Ranking nanobody variants against a YjbQ family protein

The target is a YjbQ family protein from Bacteria candidate phyla.

Target sequence: MTTTMPITLELQTQSAKEVVDITARVEALIGGASGGSCHLFLRQTTAGLMVVTNETGVPEDIMDILQTLTPPIAFRHDSRAHVAAHFLSALVGPSVHVPVRDGKLALGEFQRIVLMEFEGPRRREVEMRLLADA

Starting nanobody, numbered sequentially along the chain: QVQLVETGGGLVQPGGSLRLSCTASGFTFSDSRDNWVRQAPGKGLEWLSSINGKDGSTTYADSVKGRFTISRDNAKNTLYLQMNSLQPDDTAVYFCARAVVTESKKIKEYWGQGTQVTVSS

Modelled complex:
């Protein structure tokens, strides 16, 4: 098994809530890797990484659904929006693992890697590693 | 300043061909990983093809394999995309993206401003 040096992918989100498809950028960085897996890790705690469908409108519907998951309970922190962003980040998670085959991400036809922004606009850092097959 | 400029876009009939160029200035790209990416109206970015500057190996998205060919000319610091058998679904803004690993082990990505390709039916 061979690993590469970690690579930091920087991106700037533009809105308070946003779905950013990063698939093309990740694919561009893989460029010709013969096999293995791509590991992505988001280094912030108010956004998340997911693989979702790219069907028109559905990623935005997913964001809207996620926003309904913070029920009206009493929070200790005095900013509900900030706590909600941290909750959704924890729920969605910071990482994605995708197989690499034939020099590209082995994603299904409708699968996209997205960054889910819960508290933007903000600079986000995604660490990327390729783990080659032994 | 590093700049990438795409040229060669335009209007073409279905079944036609175009050749896009991406010329770099302010930096000489050699061991870079070079890519073509497109964005159709109202859609996200779609990766199309990569070429490895070190060994010349290429990869293609399934949607363009067999129709598009990526190449580069190091002497001209230029990346190319030959597009054949164009269809209306190929209508998009086409971007070149060239990435290098810096001495500090970070990625520097350079993007052009894009060139419009329109395939009218």
């Amino acid at each position: 098994m061979t690993t590469t040096m970690p690579i930091t992918l920087e991106l700037q989100t533009q809105s308070a809530k946003e779905v950013v498809d990063i698939t093309a950028r990740v694919e561009a960085l893989i460029g010709g890797a013969s096999g293995g897996s791509c590991h992505l890790f988001l280094r912030q705690t108010t956004a998340g990484l997911m693989v979702v469908t790219n069907e028109t409108g559905v990623p935005e519907d997913i964001m809207d659904i996620l926003q309904t998951l913070t029920p009206p309970i009493a929070f200790r922190h005095d900013s509900r929006a900030h706590v909600a962003a941290h909750f959704l980040s924890a729920l969605v998670g910071p990482s994605v693992h995708v197989p690499v085959r034939d020099g590209k991400l082995a994603l299904g036809e409708f699968q996209r890697i997205v960054l889910m922004e819960f508290e933007g606009p903000r600079r986000r850092e995604v660490e990327m590693r390729l783990l080659a097959d032994a | 300043q590093v700049q990438l400029v795409e040229t060669g876009g335009g209007l073409v009939q279905p079944g036609g061909s175009l050749r896009l160029s991406c010329t770099a200035s302010g930096f000489t790209f050699s061991d870079s990983r070079d890519n073509w990416v497109r964005q159709a109206p109202g859609k996200g970015l779609e990766w199309l093809s990569s070429i490895n500057g070190k060994d010349g190996s290429t990869t293609y998205a399934d949607s363009v394999k067999g129709r598009f060919t990526i190449s580069r000319d190091n002497a001209k610091n230029t990346l190319y995309l030959q597009m054949n058998s164009l269809q209306p679904d190929d209508t998009a803004v086409y971007f070149c993206a060239r990435a290098v690993v810096t001495e500090s082990k970070k990625i520097k990505e350079y993007w052009g401003q894009g060139t419009q390709v329109t395939v009218s039916s």

Every structure and outcome here reflects how a prediction model sees the interface, and none is a laboratory measurement.

The first mutant makes two changes in the nanobody's CDR3 loop, K105→G and E109→N, and ranks far worse than the starting design. Originally, K105 rests against target M5 and E109 forms a salt bridge with target R25. The mutant cannot be placed reliably on the target, so its contacts are unknown. Glycine removes a side chain and loosens the backbone, while asparagine removes the charge that pairs with arginine. Either could be responsible. The starting design remains the current lead.

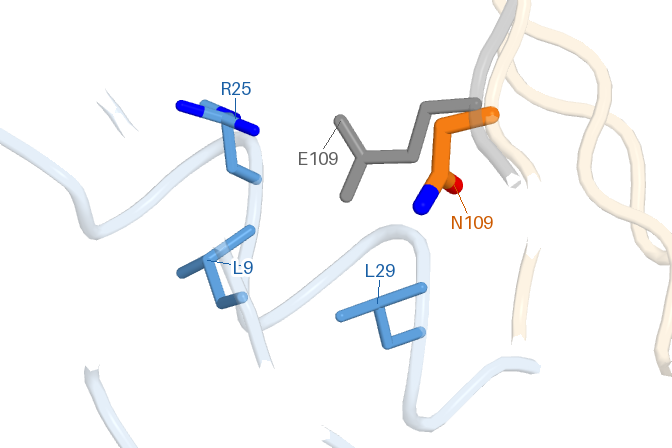
E109→N, overlaid on the earlier design's pose, with the old side chain in gray, the new one in orange and target L9, R25 and L29 in blue. In every panel, a dashed line is a polar contact in that particular model; the text goes by what most predictions agree on, which may be fewer bonds.

Next come I107→L and E109→Y, both in CDR3, and predicted binding is greatly reduced. In the current lead, I107 lies against the hydrophobic target residues I7 and L29. Leucine keeps that character, whereas tyrosine puts a large neutral ring in place of the acid facing target R25. This makes E109→Y the likelier cause, although the position of the mutant is uncertain and the two changes are not separated. Neither is kept.

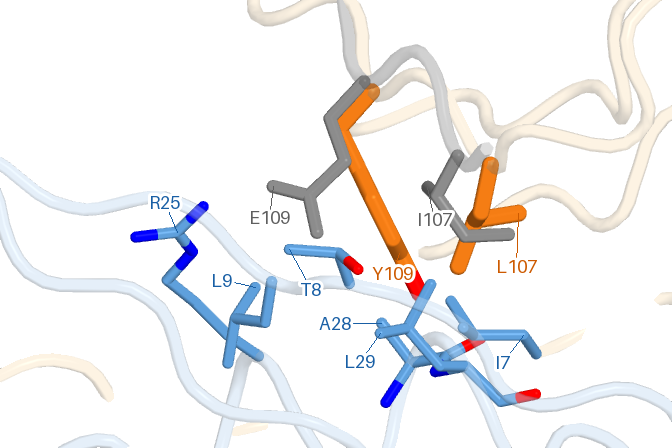
E109→Y and I107→L, overlaid on the earlier pose, with target I7, T8, L9, R25, A28 and L29.

Pairing R33→E in CDR1 with A99→F in CDR3 gives a mutant that comes out far behind in the prediction. Binder R33 had donated a hydrogen bond to the backbone of target G31, and A99 had only grazed target L29. No dependable complex emerges afterward. Glutamate cannot donate that bond, and phenylalanine may be too large for the space around alanine, so both are suspects and both are dropped.

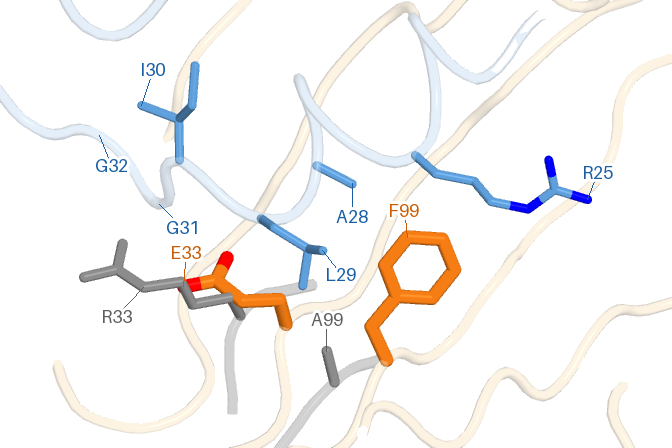
R33→E and A99→F with target R25 and the stretch from A28 to G32.

With R33→E and I107→A together, computed binding goes down sharply. These changes remove the donor to target G31 and shorten the side chain that meets target I7 and L29, and the model finds no convincing way to dock the result. Two poor mutants now share R33→E, which casts suspicion on it but leaves the effect of alanine at 107 open. The current lead stands.

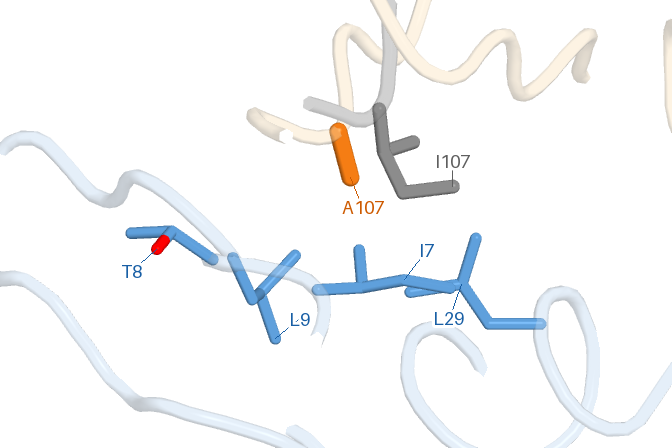
I107→A with target I7, T8, L9 and L29.

E109→S, made alone, ranks far lower than the current lead. Serine is short and neutral, so it cannot reproduce the salt bridge to target R25, and the nanobody no longer has a well-defined placement. Because there is only one change, the loss can be assigned to position 109. It also suggests that losing this glutamate could have been enough to sink the first two mutants. E109 stays.

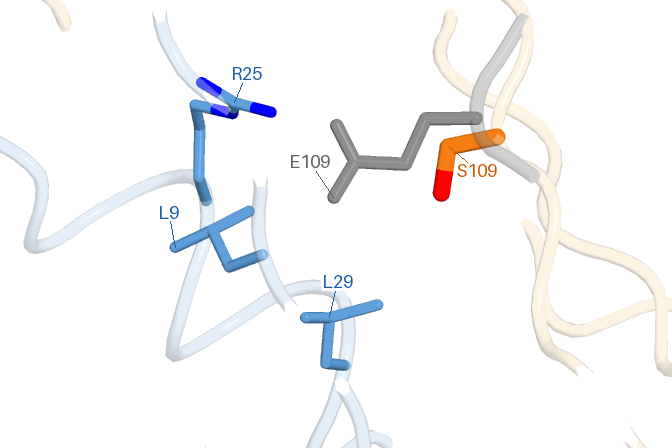
E109→S, overlaid on the earlier pose, with target L9, R25 and L29.

With I107→L alone, predicted binding is essentially unchanged. Leucine touches target I7 and L29 just as isoleucine does. A hydrogen bond appears between its backbone and that of target T8, and binder V101 now meets target I7, but these additions bring no clear advantage. The change is not adopted, though its harmlessness points to tyrosine as the trouble in the earlier pairing with E109→Y.

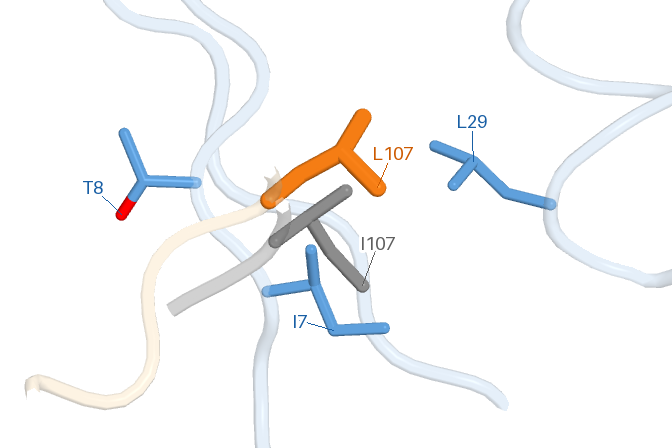
I107→L with target I7, T8 and L29.

The E109→F mutant ranks worse. Phenylalanine could in principle lie against an arginine, but it offers target R25 no opposite charge, and the modelled complex is too uncertain to show what the ring does. Neither a small polar residue nor a large aromatic one has stood in for glutamate, which suggests that charge matters here. The starting design is still the current lead.

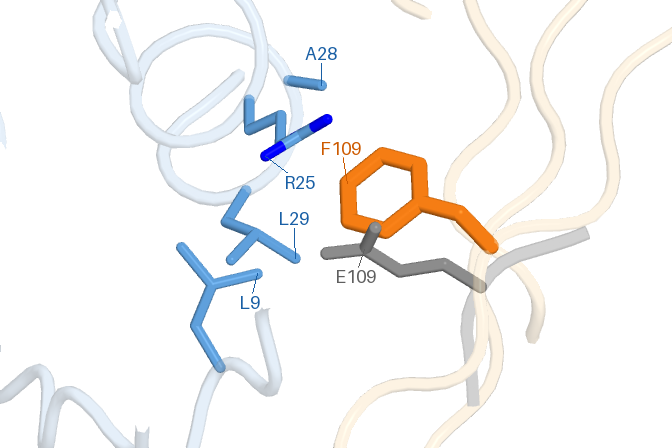
E109→F with target L9, R25, A28 and L29.

The next mutant combines T59→L in CDR2 with A99→L in CDR3, and it comes out ahead in the prediction. Where T59 touched only target G103, L59 also reaches G31, spanning two target loops. Glycines leave their backbone exposed, and leucine can lie against it. L99 turns a glancing contact with target L29 into packing against both A28 and L29 on the helix. Elsewhere, binder R33 settles against target G31, V101 meets target I7, and framework K43 hydrogen bonds to target T56. Better filling of the interface plausibly explains the gain, though this mutant cannot divide the credit. Both leucines enter the current lead.

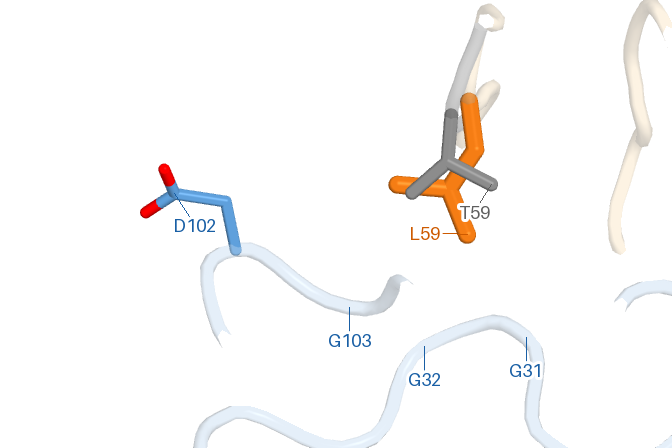
T59→L with target G31, G32, D102 and G103.

On this background, I107→A improves predicted binding. The isoleucine had been touching target I7, T8, L9 and L29, with a backbone hydrogen bond to T8. Alanine keeps that bond and the packing on L9 and L29 while giving up the rest. A smaller side chain may let CDR3 sit more comfortably along the target strand, so fewer contacts need not mean a poorer design. The result also points toward R33→E as the problem when the two were paired, although the background differed. A107 is carried forward.

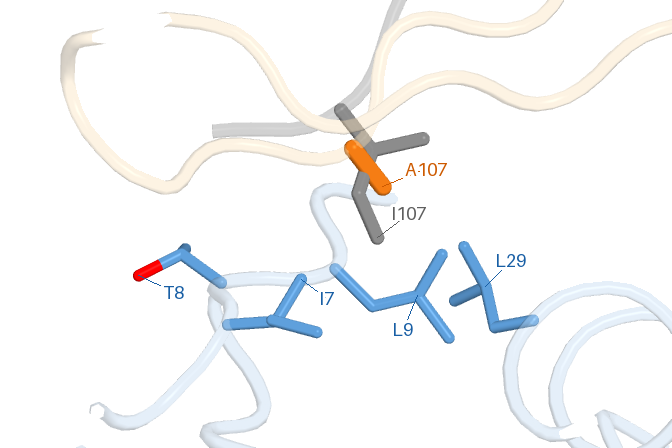
I107→A beside target I7, T8, L9 and L29.

L59→T restores the original CDR2 residue, and the mutant ranks lower. Threonine still touches target G103 but no longer reaches G31. New packing of binder K106 on target E10 and of binder E109 on target R25 does not make up the difference. This reversal isolates position 59 and shows that its leucine contributes in its own right, so the current lead retains it.

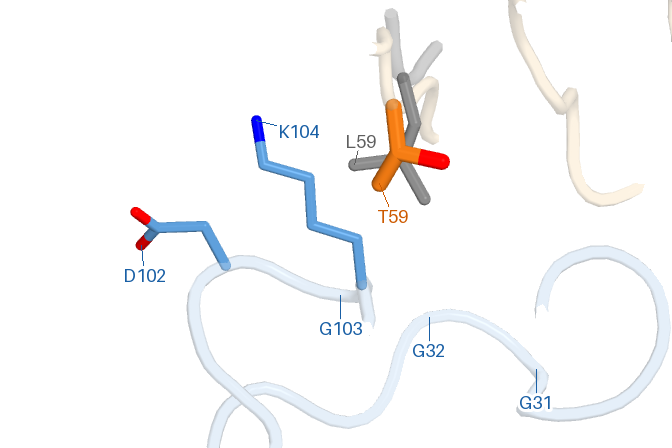
L59→T with target G31, G32, D102, G103 and K104.

When L59→R is combined with E109→D, computed binding goes down. R59 forms a salt bridge with target E27, hydrogen bonds to the backbones of target E27, I30 and G103, and leans on I30, while D109 preserves the salt bridge to target R25. However, binder R33 leaves target G31 for L29, and framework Y60 loses its backbone hydrogen bond to target K104. The arginine may win its contacts at its neighbors' expense, or the shorter aspartate may pull the interface out of position. Neither change is kept.

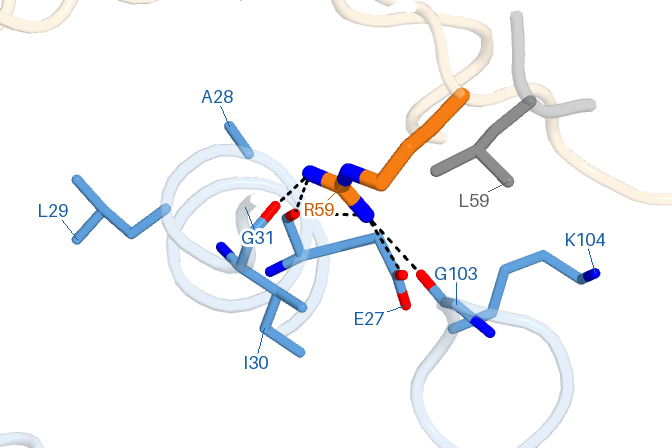
L59→R with target E27 through G31, G103 and K104.

V101→L, in CDR3, ranks far worse than the current lead. Leucine contacts target I7 as valine does, and the only contact lost is between binder A107 and target L9. Leucine is longer and branches farther from the backbone, so it may nudge the loop away from the strand, but the contacts alone do not explain so large a drop. Valine stays.

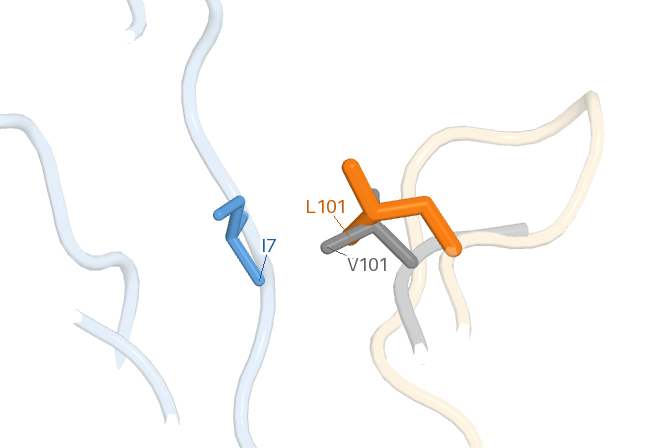
V101→L with target I7.

For R33→G in CDR1, predicted binding is greatly reduced. The arginine had both hydrogen bonded to target G31 and rested against it. Glycine has no side chain for either job and may also make CDR1 more flexible, and the prediction no longer settles on a trustworthy arrangement. This single change supports the importance of R33, which the earlier double mutants could only suggest. The current lead keeps it.

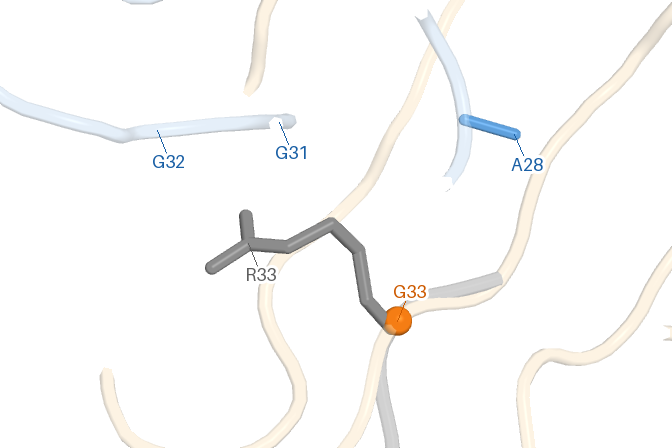
R33→G, overlaid on the earlier pose, with target A28, G31 and G32.

One position along in CDR1, D34→M ranks higher. Neither aspartate nor methionine makes a lasting contact with the target, and the one new contact is packing between binder E109 and target R25. Exchanging a charge for a hydrophobic side chain may help the nanobody's own packing beneath its loops, but the interface offers no direct explanation. M34 joins the current lead.

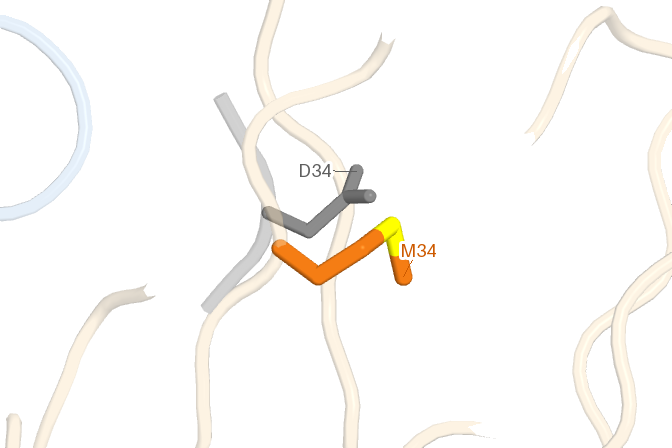
D34→M, with no target residue near enough to be drawn.

The CDR3 changes V101→I and A107→S together come out behind in the prediction. I101 still meets target I7. S107 keeps the backbone pairing with target T8 and the packing on L9 and L29, and adds a side-chain hydrogen bond to the T8 backbone. The contacts do not reveal the cost. Extra bulk at 101 would fit the leucine result, but a hydroxyl between two target leucines could also be unfavorable. Both changes are set aside.

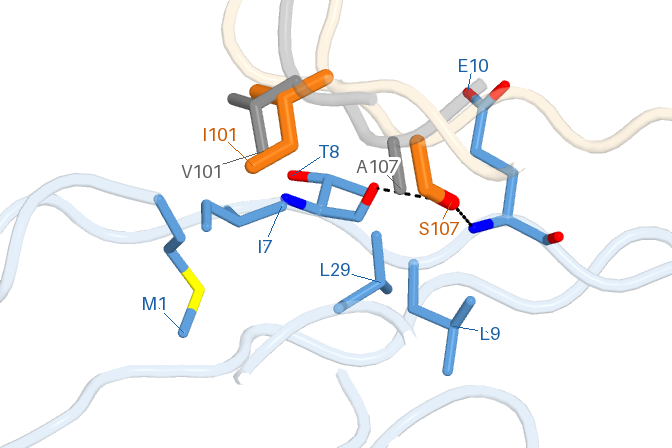
A107→S and V101→I with target M1, I7, T8, L9, E10 and L29.

The best design overall carries D34→M, T59→L, A99→L and I107→A. It ranks far better than the starting design, and its interface is predicted with confidence.

Its sequence: QVQLVETGGGLVQPGGSLRLSCTASGFTFSDSRMNWVRQAPGKGLEWLSSINGKDGSTLYADSVKGRFTISRDNAKNTLYLQMNSLQPDDTAVYFCARLVVTESKKAKEYWGQGTQVTVSS

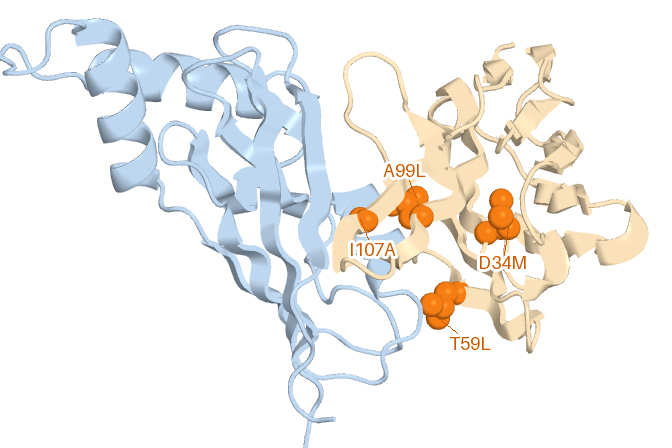
The whole final complex, with the target in pale blue, the nanobody in pale orange and the side chains that differ from the start as orange spheres.

Against this target, the predictions favor a binder that covers the helix around A28 and L29 with nonpolar side chains and runs CDR3 along the neighboring strand. In the best design, L99 lies on target R25, A28 and L29, although its benefit was never tested alone. Binder N35 touches target A28, and framework W47 covers target A24, E27, A28 and K104. Along the strand, the backbones of binder K105 and A107 pair with target T8, and compact side chains are preferred nearby: alanine at 107, and valine at 101 against target I7. Around target G31, the favored binder residues are arginine at 33 and leucine at 59, with methionine at 34 apparently helping indirectly.

Charge pairs surround this patch, and the best supported is binder E109 with target R25. Binder K106 also pairs with target E10, and binder D62 with target K104 beside the Y60 backbone bond, though these positions were not varied. The predictions disfavor a neutral residue at 109, loss of the arginine at 33, a return to threonine at 59 and extra bulk at 101. They also give no reason to value added hydrogen bonds for their own sake, since several mutants gain them without ranking any higher.